The target is a DUF6968 domain-containing protein from Phenylobacterium.

Target sequence: MTTPAIAERIFESPDGPVRLQIFPPQPDGQDWRCDYEIEGLSGEGQGHGMGVDGLQALYNALQGAHIKLLMSEHGRTGRLTWLEQTDLTLPLPAYLTADDVRASPPV

Starting nanobody (VHH), numbered sequentially along the chain: QVQLVESGGGLVQPGGRLRLSCAASGFTDDPLLMQWYRQSPGTERELVAAINILGGRTDYGDSVKGRFTISRDNAKTTVYLEMNSLKPEDTATYYCSAKSFNFRYWGRGTQVTVSS

Predicted complex (target, then binder):
């Protein structure tokens, strides 16, 4: 399937650009699923958010992508930026801070 | 299927110690926040302790600060509540709770009874 992304962001990194793409939320059984892809990270760059509707799935996809970016090698060390800031301007669950995510041990 | 399984509850004398465990399984995305709540008959559930699973930051209810400690194992699949200097007022059913993004899950609870 070649459904186009509905939004994207390109981040700066020492190893070249990192691209996040968000795809349209879609029904998935009784729930909704919003896929995302991150190009330019080592390891798996794919994921999705789940929700009871498309908006919740989208919101959770953005939060999941944000966590994945912060946990990456360059995210953890402050070398992944957007507009030259380590604040990537993406949401997190209210009970987490970016520092909480970056403090997670690698693995 | 998501499960939270508490263990370690029981009967203990005042001043005693207990260690509760909560094992999490069946999550597609590992929990990001795990918490202990407790409830006595006729009262609302109250937050006892919380841990952010990724970074390990903890928080405690005022009535248990300095006596209880929440922690997690290296695999981040089990959280613990070390309860020291137990008082009759700590008698309650203790519930494990986990959040994965906006989804919250509860365990069935384990009884802690502190009596002379």
């Amino acid at each position: 399937m070649t459904t186009p992304a509905i939004a994207e962001r390109i981040f700066e990194s020492p190893d070249g650009p990192v691209r996040l793409q968000i795809f349209p939320p879609q029904p998935d059984g009784q729930d909704w699923r919003c896929d995302y892809e991150i190009e330019g990270l080592s390891g798996e760059g794919q994921g999705h958010g789940m929700g009871v509707d498309g908006l919740q799935a989208l919101y959770n996809a953005l939060q999941g992508a944000h966590i994945k970016l912060l946990m990456s090698e360059h995210g953890r060390t402050g070398r992944l930026t957007w507009l030259e800031q380590t604040d990537l301007t993406l949401p997190l669950p209210a009970y987490l801070t970016a520092d909480d995510v970056r403090a997670s041990p690698p693995v | 299927q998501v499960q939270l399984v508490e263990s370690g509850g029981g009967l203990v004398q005042p001043g005693g110690r207990l260690r509760l465990s909560c094992a999490a399984s069946g999550f597609t995305d590992d929990p990001l926040l795990m918490q202990w709540y407790r409830q006595s008959p006729g009262t609302e559930r109250e937050l006892v302790a919380a841990i952010n699973i990724l970074g390990g930051r903890t928080d405690y209810g005022d009535s248990v600060k300095g006596r209880f400690t929440i922690s997690r194992d290296n695999a981040k699949t089990t959280v613990y509540l070390e309860m020291n200097s137990l008082k009759p007022e700590d008698t309650a059913t203790y519930y494990c709770s986990a959040k994965s993004f906006n989804f919250r899950y509860w365990g069935r609870g384990t009884q802690v009874t502190v009596s002379s």

Nothing here is measured: all structures and outcomes are computed predictions.

For this binder, R57N/K99W/N102L is predicted to hinder binding severely. In the starting design, Arg57 in CDR2 forms a salt bridge with target Asp100 and a hydrogen bond to the backbone of target Tyr95. In CDR3, Lys99 rests against that tyrosine and Asn102 hydrogen-bonds to target Asn60. The variant has no reliable bound structure, but losing the charge at 57 and the polar side chain at 102 are plausible costs. The starting design remains the running best.

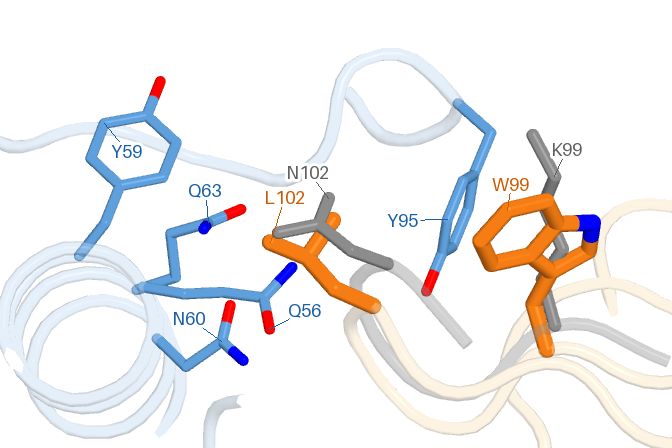
N102L and K99W beside target Gln56, Asn60, Gln63 and Tyr95, with old side chains in gray, new ones in orange and target residues in blue. Dashes in these pictures mark polar contacts in a single prediction; the text follows the consensus of the predictions, so the two can differ.

L54F/G55I is expected to render the binder far less sticky toward the target. Binder Leu54, in CDR2, normally lies against target Met71, Val101 and Ser104, while Gly55 makes a backbone-to-backbone hydrogen bond with target Asp100. Such a close approach may leave little room for an aromatic ring and a branched side chain, though the variant cannot be placed well enough to tell.

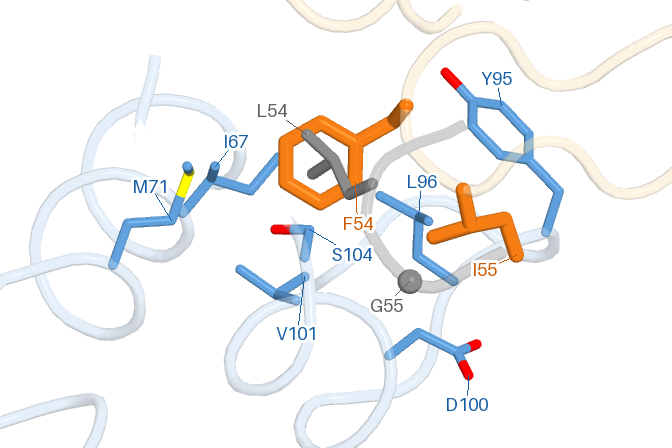
L54F and G55I near target Met71, Asp100, Val101 and Ser104.

When L33D/N102P/F103L is modeled, the complex with the target is strongly destabilized, and no clear binding mode remains. In the running best, Leu33 in CDR1 touches target Tyr95 and Phe103 in CDR3 touches target Met50. Aspartate would put a charge against the tyrosine ring, proline cannot reproduce the hydrogen bond to target Asn60, and leucine offers less surface than phenylalanine. Any of these could contribute.

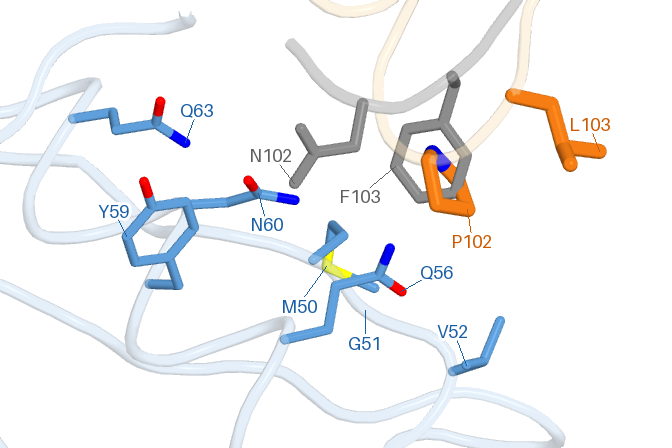
N102P and F103L, overlaid on the earlier design's pose, with target Met50, Val52, Gln56 and Asn60.

L33W/G55P greatly hinders this binder's predicted binding, leaving its position on the target uncertain. Tryptophan is much bulkier than the leucine that meets target Tyr95. Proline restricts the backbone and lacks an amide hydrogen, so it may be unable to mimic the way binder Gly55 pairs with target Asp100.

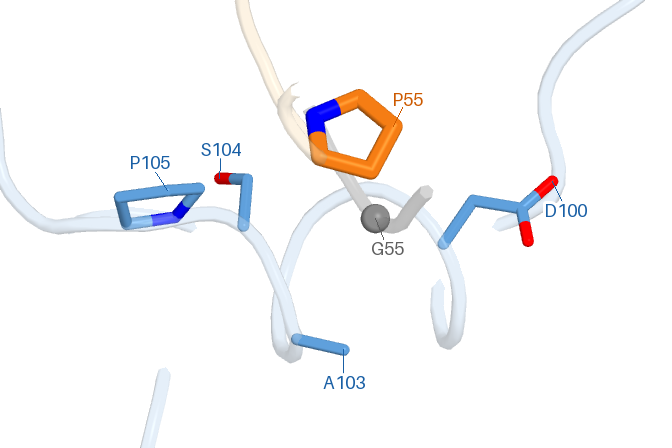
G55P beside target Asp100, Ala103, Ser104 and Pro105.

In the prediction, L32F/G55R renders the binder much less sticky toward the target. Binder Leu32, in CDR1, originally contacts target Ile67 and Tyr95, and the variant yields no dependable contacts for comparison. Phenylalanine keeps the position hydrophobic but changes its shape. Arginine at 55 might seem a match for target Asp100, yet the existing bond there uses the backbone, which may depend on glycine's flexibility.

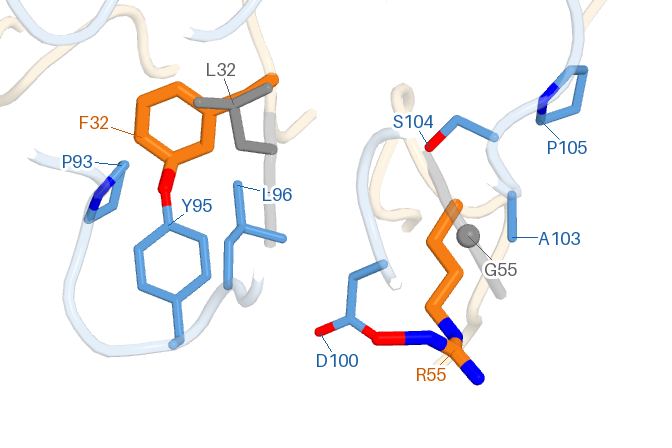
L32F and G55R with target Tyr95, Leu96, Asp100 and Ser104.

When L54Y/R57M is modeled, the complex is badly destabilized and has no well-defined arrangement. Methionine keeps much of the length of binder Arg57 but cannot form its salt bridge with target Asp100. Tyrosine at 54 brings a larger ring and a hydroxyl to the nonpolar patch at target Met71 and Val101, so both charge and fit may suffer.

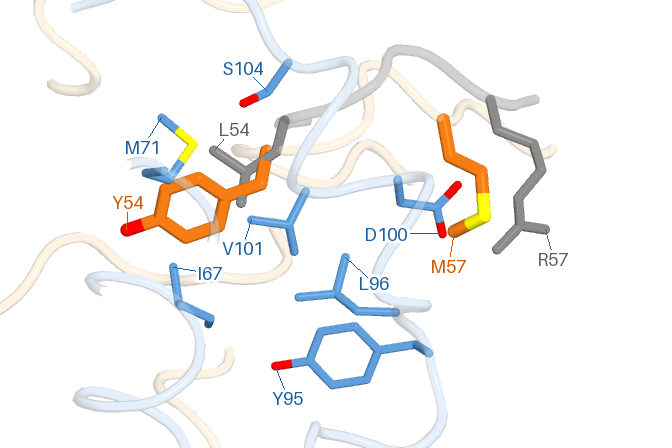
L54Y and R57M near target Met71, Tyr95, Asp100 and Val101.

For this binder, L54I/G55N is computed to be a major hindrance to binding, with no trustworthy geometry to inspect. Isoleucine is the same size as the leucine against target Val101, but branches closer to the backbone. Asparagine can often adopt glycine's turn conformations. That even this mild pair fares so poorly suggests that the shape of this part of CDR2 matters.

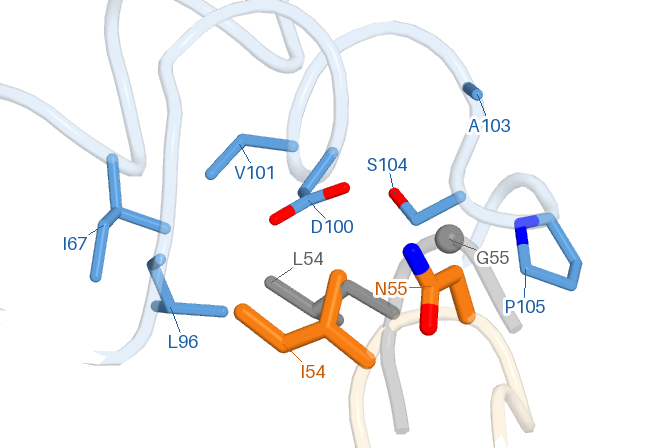
L54I and G55N among target Leu96, Asp100, Val101 and Ser104.

N52M/L54Y/N102Q is predicted to leave the binder far less sticky toward the target. Binder Asn52, in CDR2, lies against target Leu96 and hydrogen-bonds to target Asp100 and the Tyr95 backbone. Methionine would give up those bonds, while glutamine at 102 changes the reach toward target Asn60 and tyrosine again enlarges position 54. The variant's own contacts are unresolved.

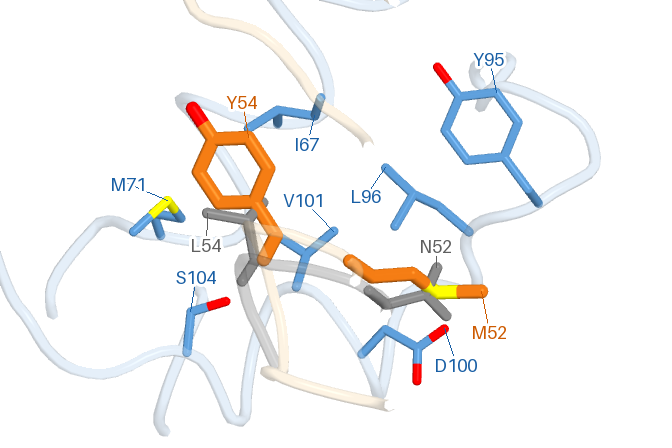
L54Y and N52M with target Met71, Tyr95, Leu96 and Asp100.

Modeling L54V/R57T destabilizes the complex sharply, and the binder finds no convincing placement. Both side chains become shorter. Valine may fall short of target Met71 and Val101, and threonine has neither the length nor the charge that arginine uses to engage target Asp100.

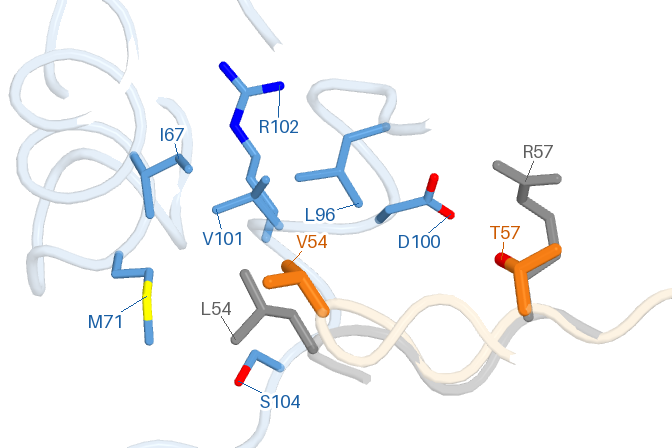
L54V and R57T, superimposed on the earlier design's pose, near target Met71, Asp100 and Val101.

For this binder, L33Y/S100N is expected to hinder binding heavily. Binder Ser100, in CDR3, only grazes target Tyr95, whereas Leu33 sits against it. A bulky aromatic at 33 is therefore the more obvious suspect, but the mutations come together and give no credible complex to examine.

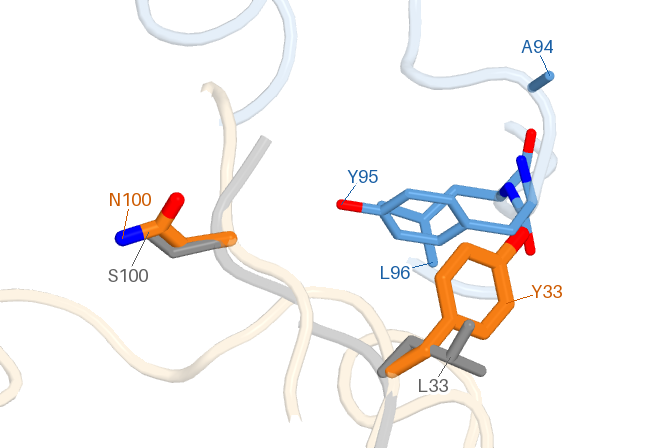
L33Y and S100N, placed on the earlier design's pose, beside target Ala94, Tyr95 and Leu96.

L54F/G55T/F101Y renders the modeled binder much less sticky toward the target. Binder Phe101, in CDR3, nestles against target helix residues Asn60, Gln63, Gly64 and Ile67, and its backbone hydrogen-bonds to target Tyr95. An added hydroxyl could crowd that spot. However, the variant has no settled orientation, and changing 54 and 55 together has already been costly with Phe101 intact. The starting design is still the running best.

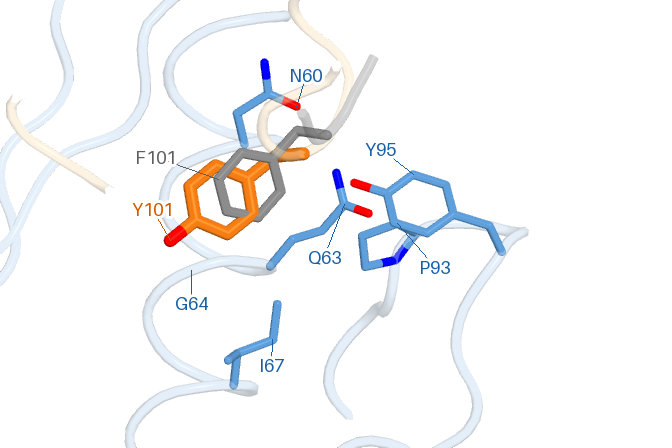
F101Y with target Asn60, Gln63, Gly64, Ile67 and Tyr95.

When N52R/N102S is modeled, the complex with the target is strongly stabilized, and this variant becomes the running best. Binder Arg52 keeps the hydrogen bond to the target Tyr95 backbone and the contact with Leu96, but loses asparagine's bond to target Asp100. Ser102 hydrogen-bonds to target Gln56 as well as Asn60, and target Ile67 now meets binder Leu54 instead of Leu32. The extra polar contact may help, as may a positive charge near Asp100, although Arg52 forms no salt bridge. These modest shifts do not fully explain so large a gain, and neither mutation can be credited alone.

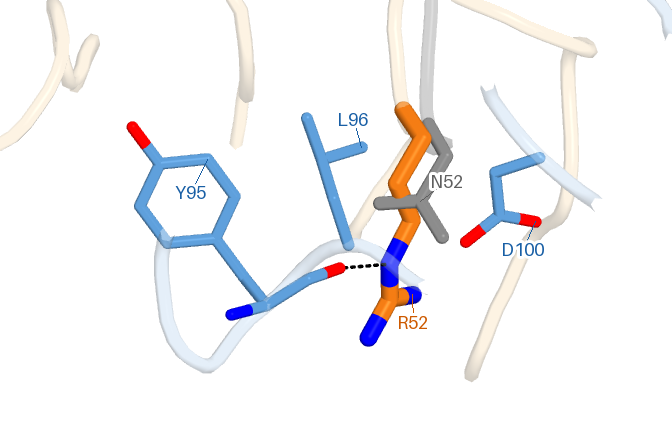
N52R beside target Tyr95, Leu96 and Asp100.

For this updated binder, I53L/K99F/S102N is predicted to help binding, and the variant takes over as the running best. Binder Phe99 contacts target Tyr95 as lysine did, plausibly giving the ring a better partner. Leu53, in CDR2, has no persistent target contact, like the isoleucine before it. The restored Asn102 bonds to target Gln63 instead of Gln56 and Asn60. Elsewhere, binder Leu54 picks up target Leu96, Phe101 leaves target Ile67, and Phe103 leaves target Met50 and Gly51. Which mutation drives the gain is unresolved.

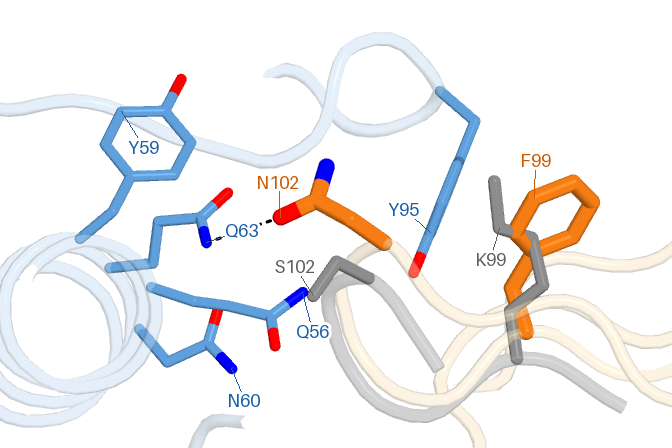
S102N and K99F near target Gln56, Asn60, Gln63 and Tyr95.

L33Y/F101L/F103Y is computed to make the binder far less sticky toward the target than the running best, with no clear docking position. Tyrosine again enlarges position 33 beside target Tyr95. Leucine removes the flat ring at 101 from target Asn60, Gln63 and Gly64, and a hydroxyl is added where binder Phe103 meets target Val52 and Gln56. Packing could be disturbed at any of these sites.

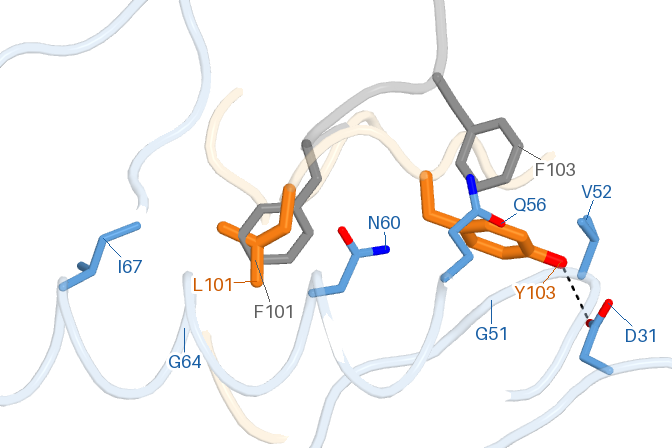
F101L and F103Y with target Val52, Gln56, Asn60 and Gly64.

With L54V/R57T/F99A modeled, the complex is greatly destabilized and its geometry becomes unreliable. In the running best, Leu54 fits against target Ile67, Leu96 and Val101, Arg57 pairs with target Asp100, and Phe99 leans on target Tyr95. Shortening all three probably sacrifices hydrophobic contact along with the salt bridge, in line with the earlier L54V/R57T variant.

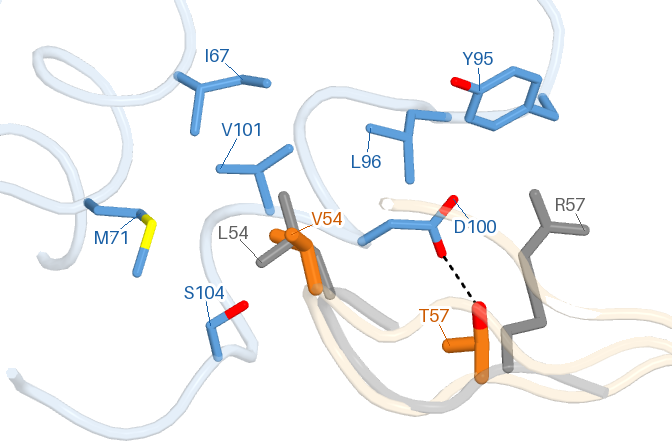
L54V and R57T among target Ile67, Leu96, Asp100 and Val101.

For this binder, R52H/R57H/F99W hinders predicted binding drastically, and no new contacts can be assigned. Histidine is shorter than arginine and mostly neutral, so it may miss the target Tyr95 backbone from position 52 and pair poorly with target Asp100 from 57. Tryptophan at 99 may also be too large, though here, as before, it accompanies the loss of binder Arg57.

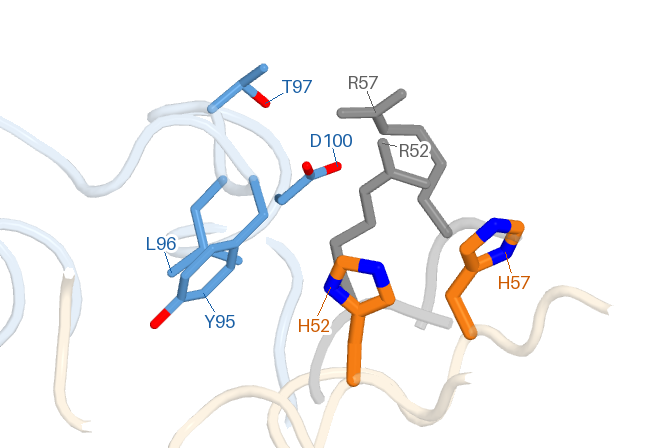
R52H and R57H beside target Tyr95, Leu96, Thr97 and Asp100.

S100N/F101L is expected to render the binder less sticky toward the target, so the running best stands. Binder Asn100, like serine, only brushes target Tyr95. Leu101 keeps the backbone bond to that tyrosine and the contacts with target Asn60 and Gln63, but no longer reaches Gly64. Binder Leu54 trades target Ile67 for Ser104, and Arg57 regains its bond to the target Tyr95 backbone. A flat ring may cover the helix at its glycine better than leucine does. The milder loss also casts suspicion on L33Y, which accompanied each of these mutations in a much poorer variant.

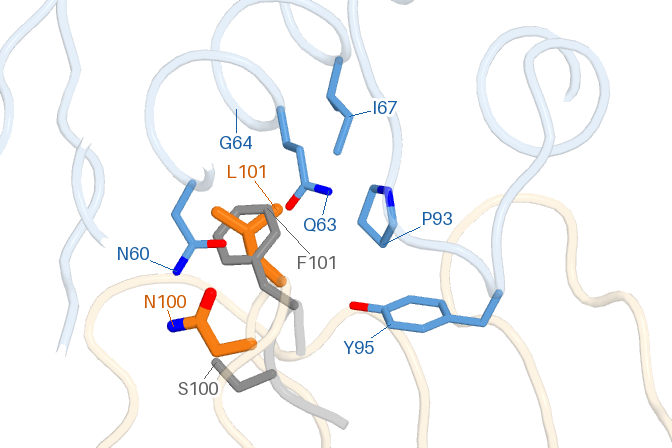
F101L and S100N near target Asn60, Gln63, Gly64 and Tyr95.

The best design overall carries N52R/I53L/K99F, with position 102 back at asparagine, and is predicted to bind far better than the starting nanobody, through a confidently modeled interface.

Final sequence: QVQLVESGGGLVQPGGRLRLSCAASGFTDDPLLMQWYRQSPGTERELVAAIRLLGGRTDYGDSVKGRFTISRDNAKTTVYLEMNSLKPEDTATYYCSAFSFNFRYWGRGTQVTVSS

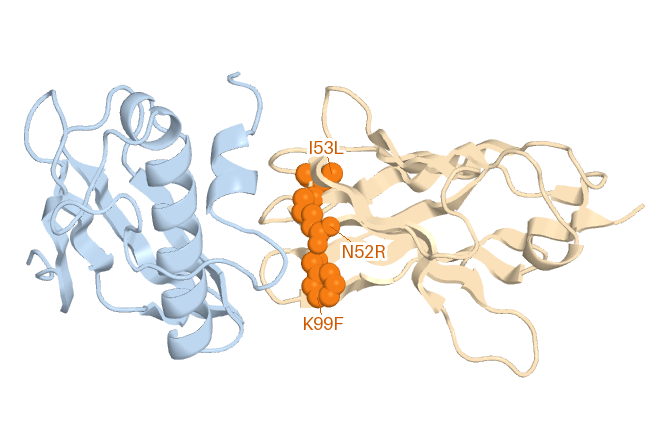
The whole final complex, with the target in pale blue, the binder in pale orange and side chains that differ from the start as orange spheres.

The predictions favor a binder that surrounds target Tyr95 with hydrophobic side chains, here Leu32, Leu33 and Phe99, and reaches its backbone with a hydrogen-bond donor, here Arg52. In CDR2 they also favor leucine at 54 against target Ile67, Leu96 and Val101, glycine at 55 for backbone bonds to target Asp100 and Ser104, and arginine at 57 for the salt bridge to Asp100. In CDR3 they favor phenylalanine at 101 on the target helix around Gly64, a small polar residue such as asparagine or serine at 102, and phenylalanine at 103 against target Val52 and Gln56.

The predictions argue against replacing binder Gly55, reshaping Leu54, removing the charge at 57, placing an acid or a large aromatic at 33, or shrinking Phe101. Every variant combines mutations, so these preferences are inferred from recurring patterns rather than from isolated substitutions.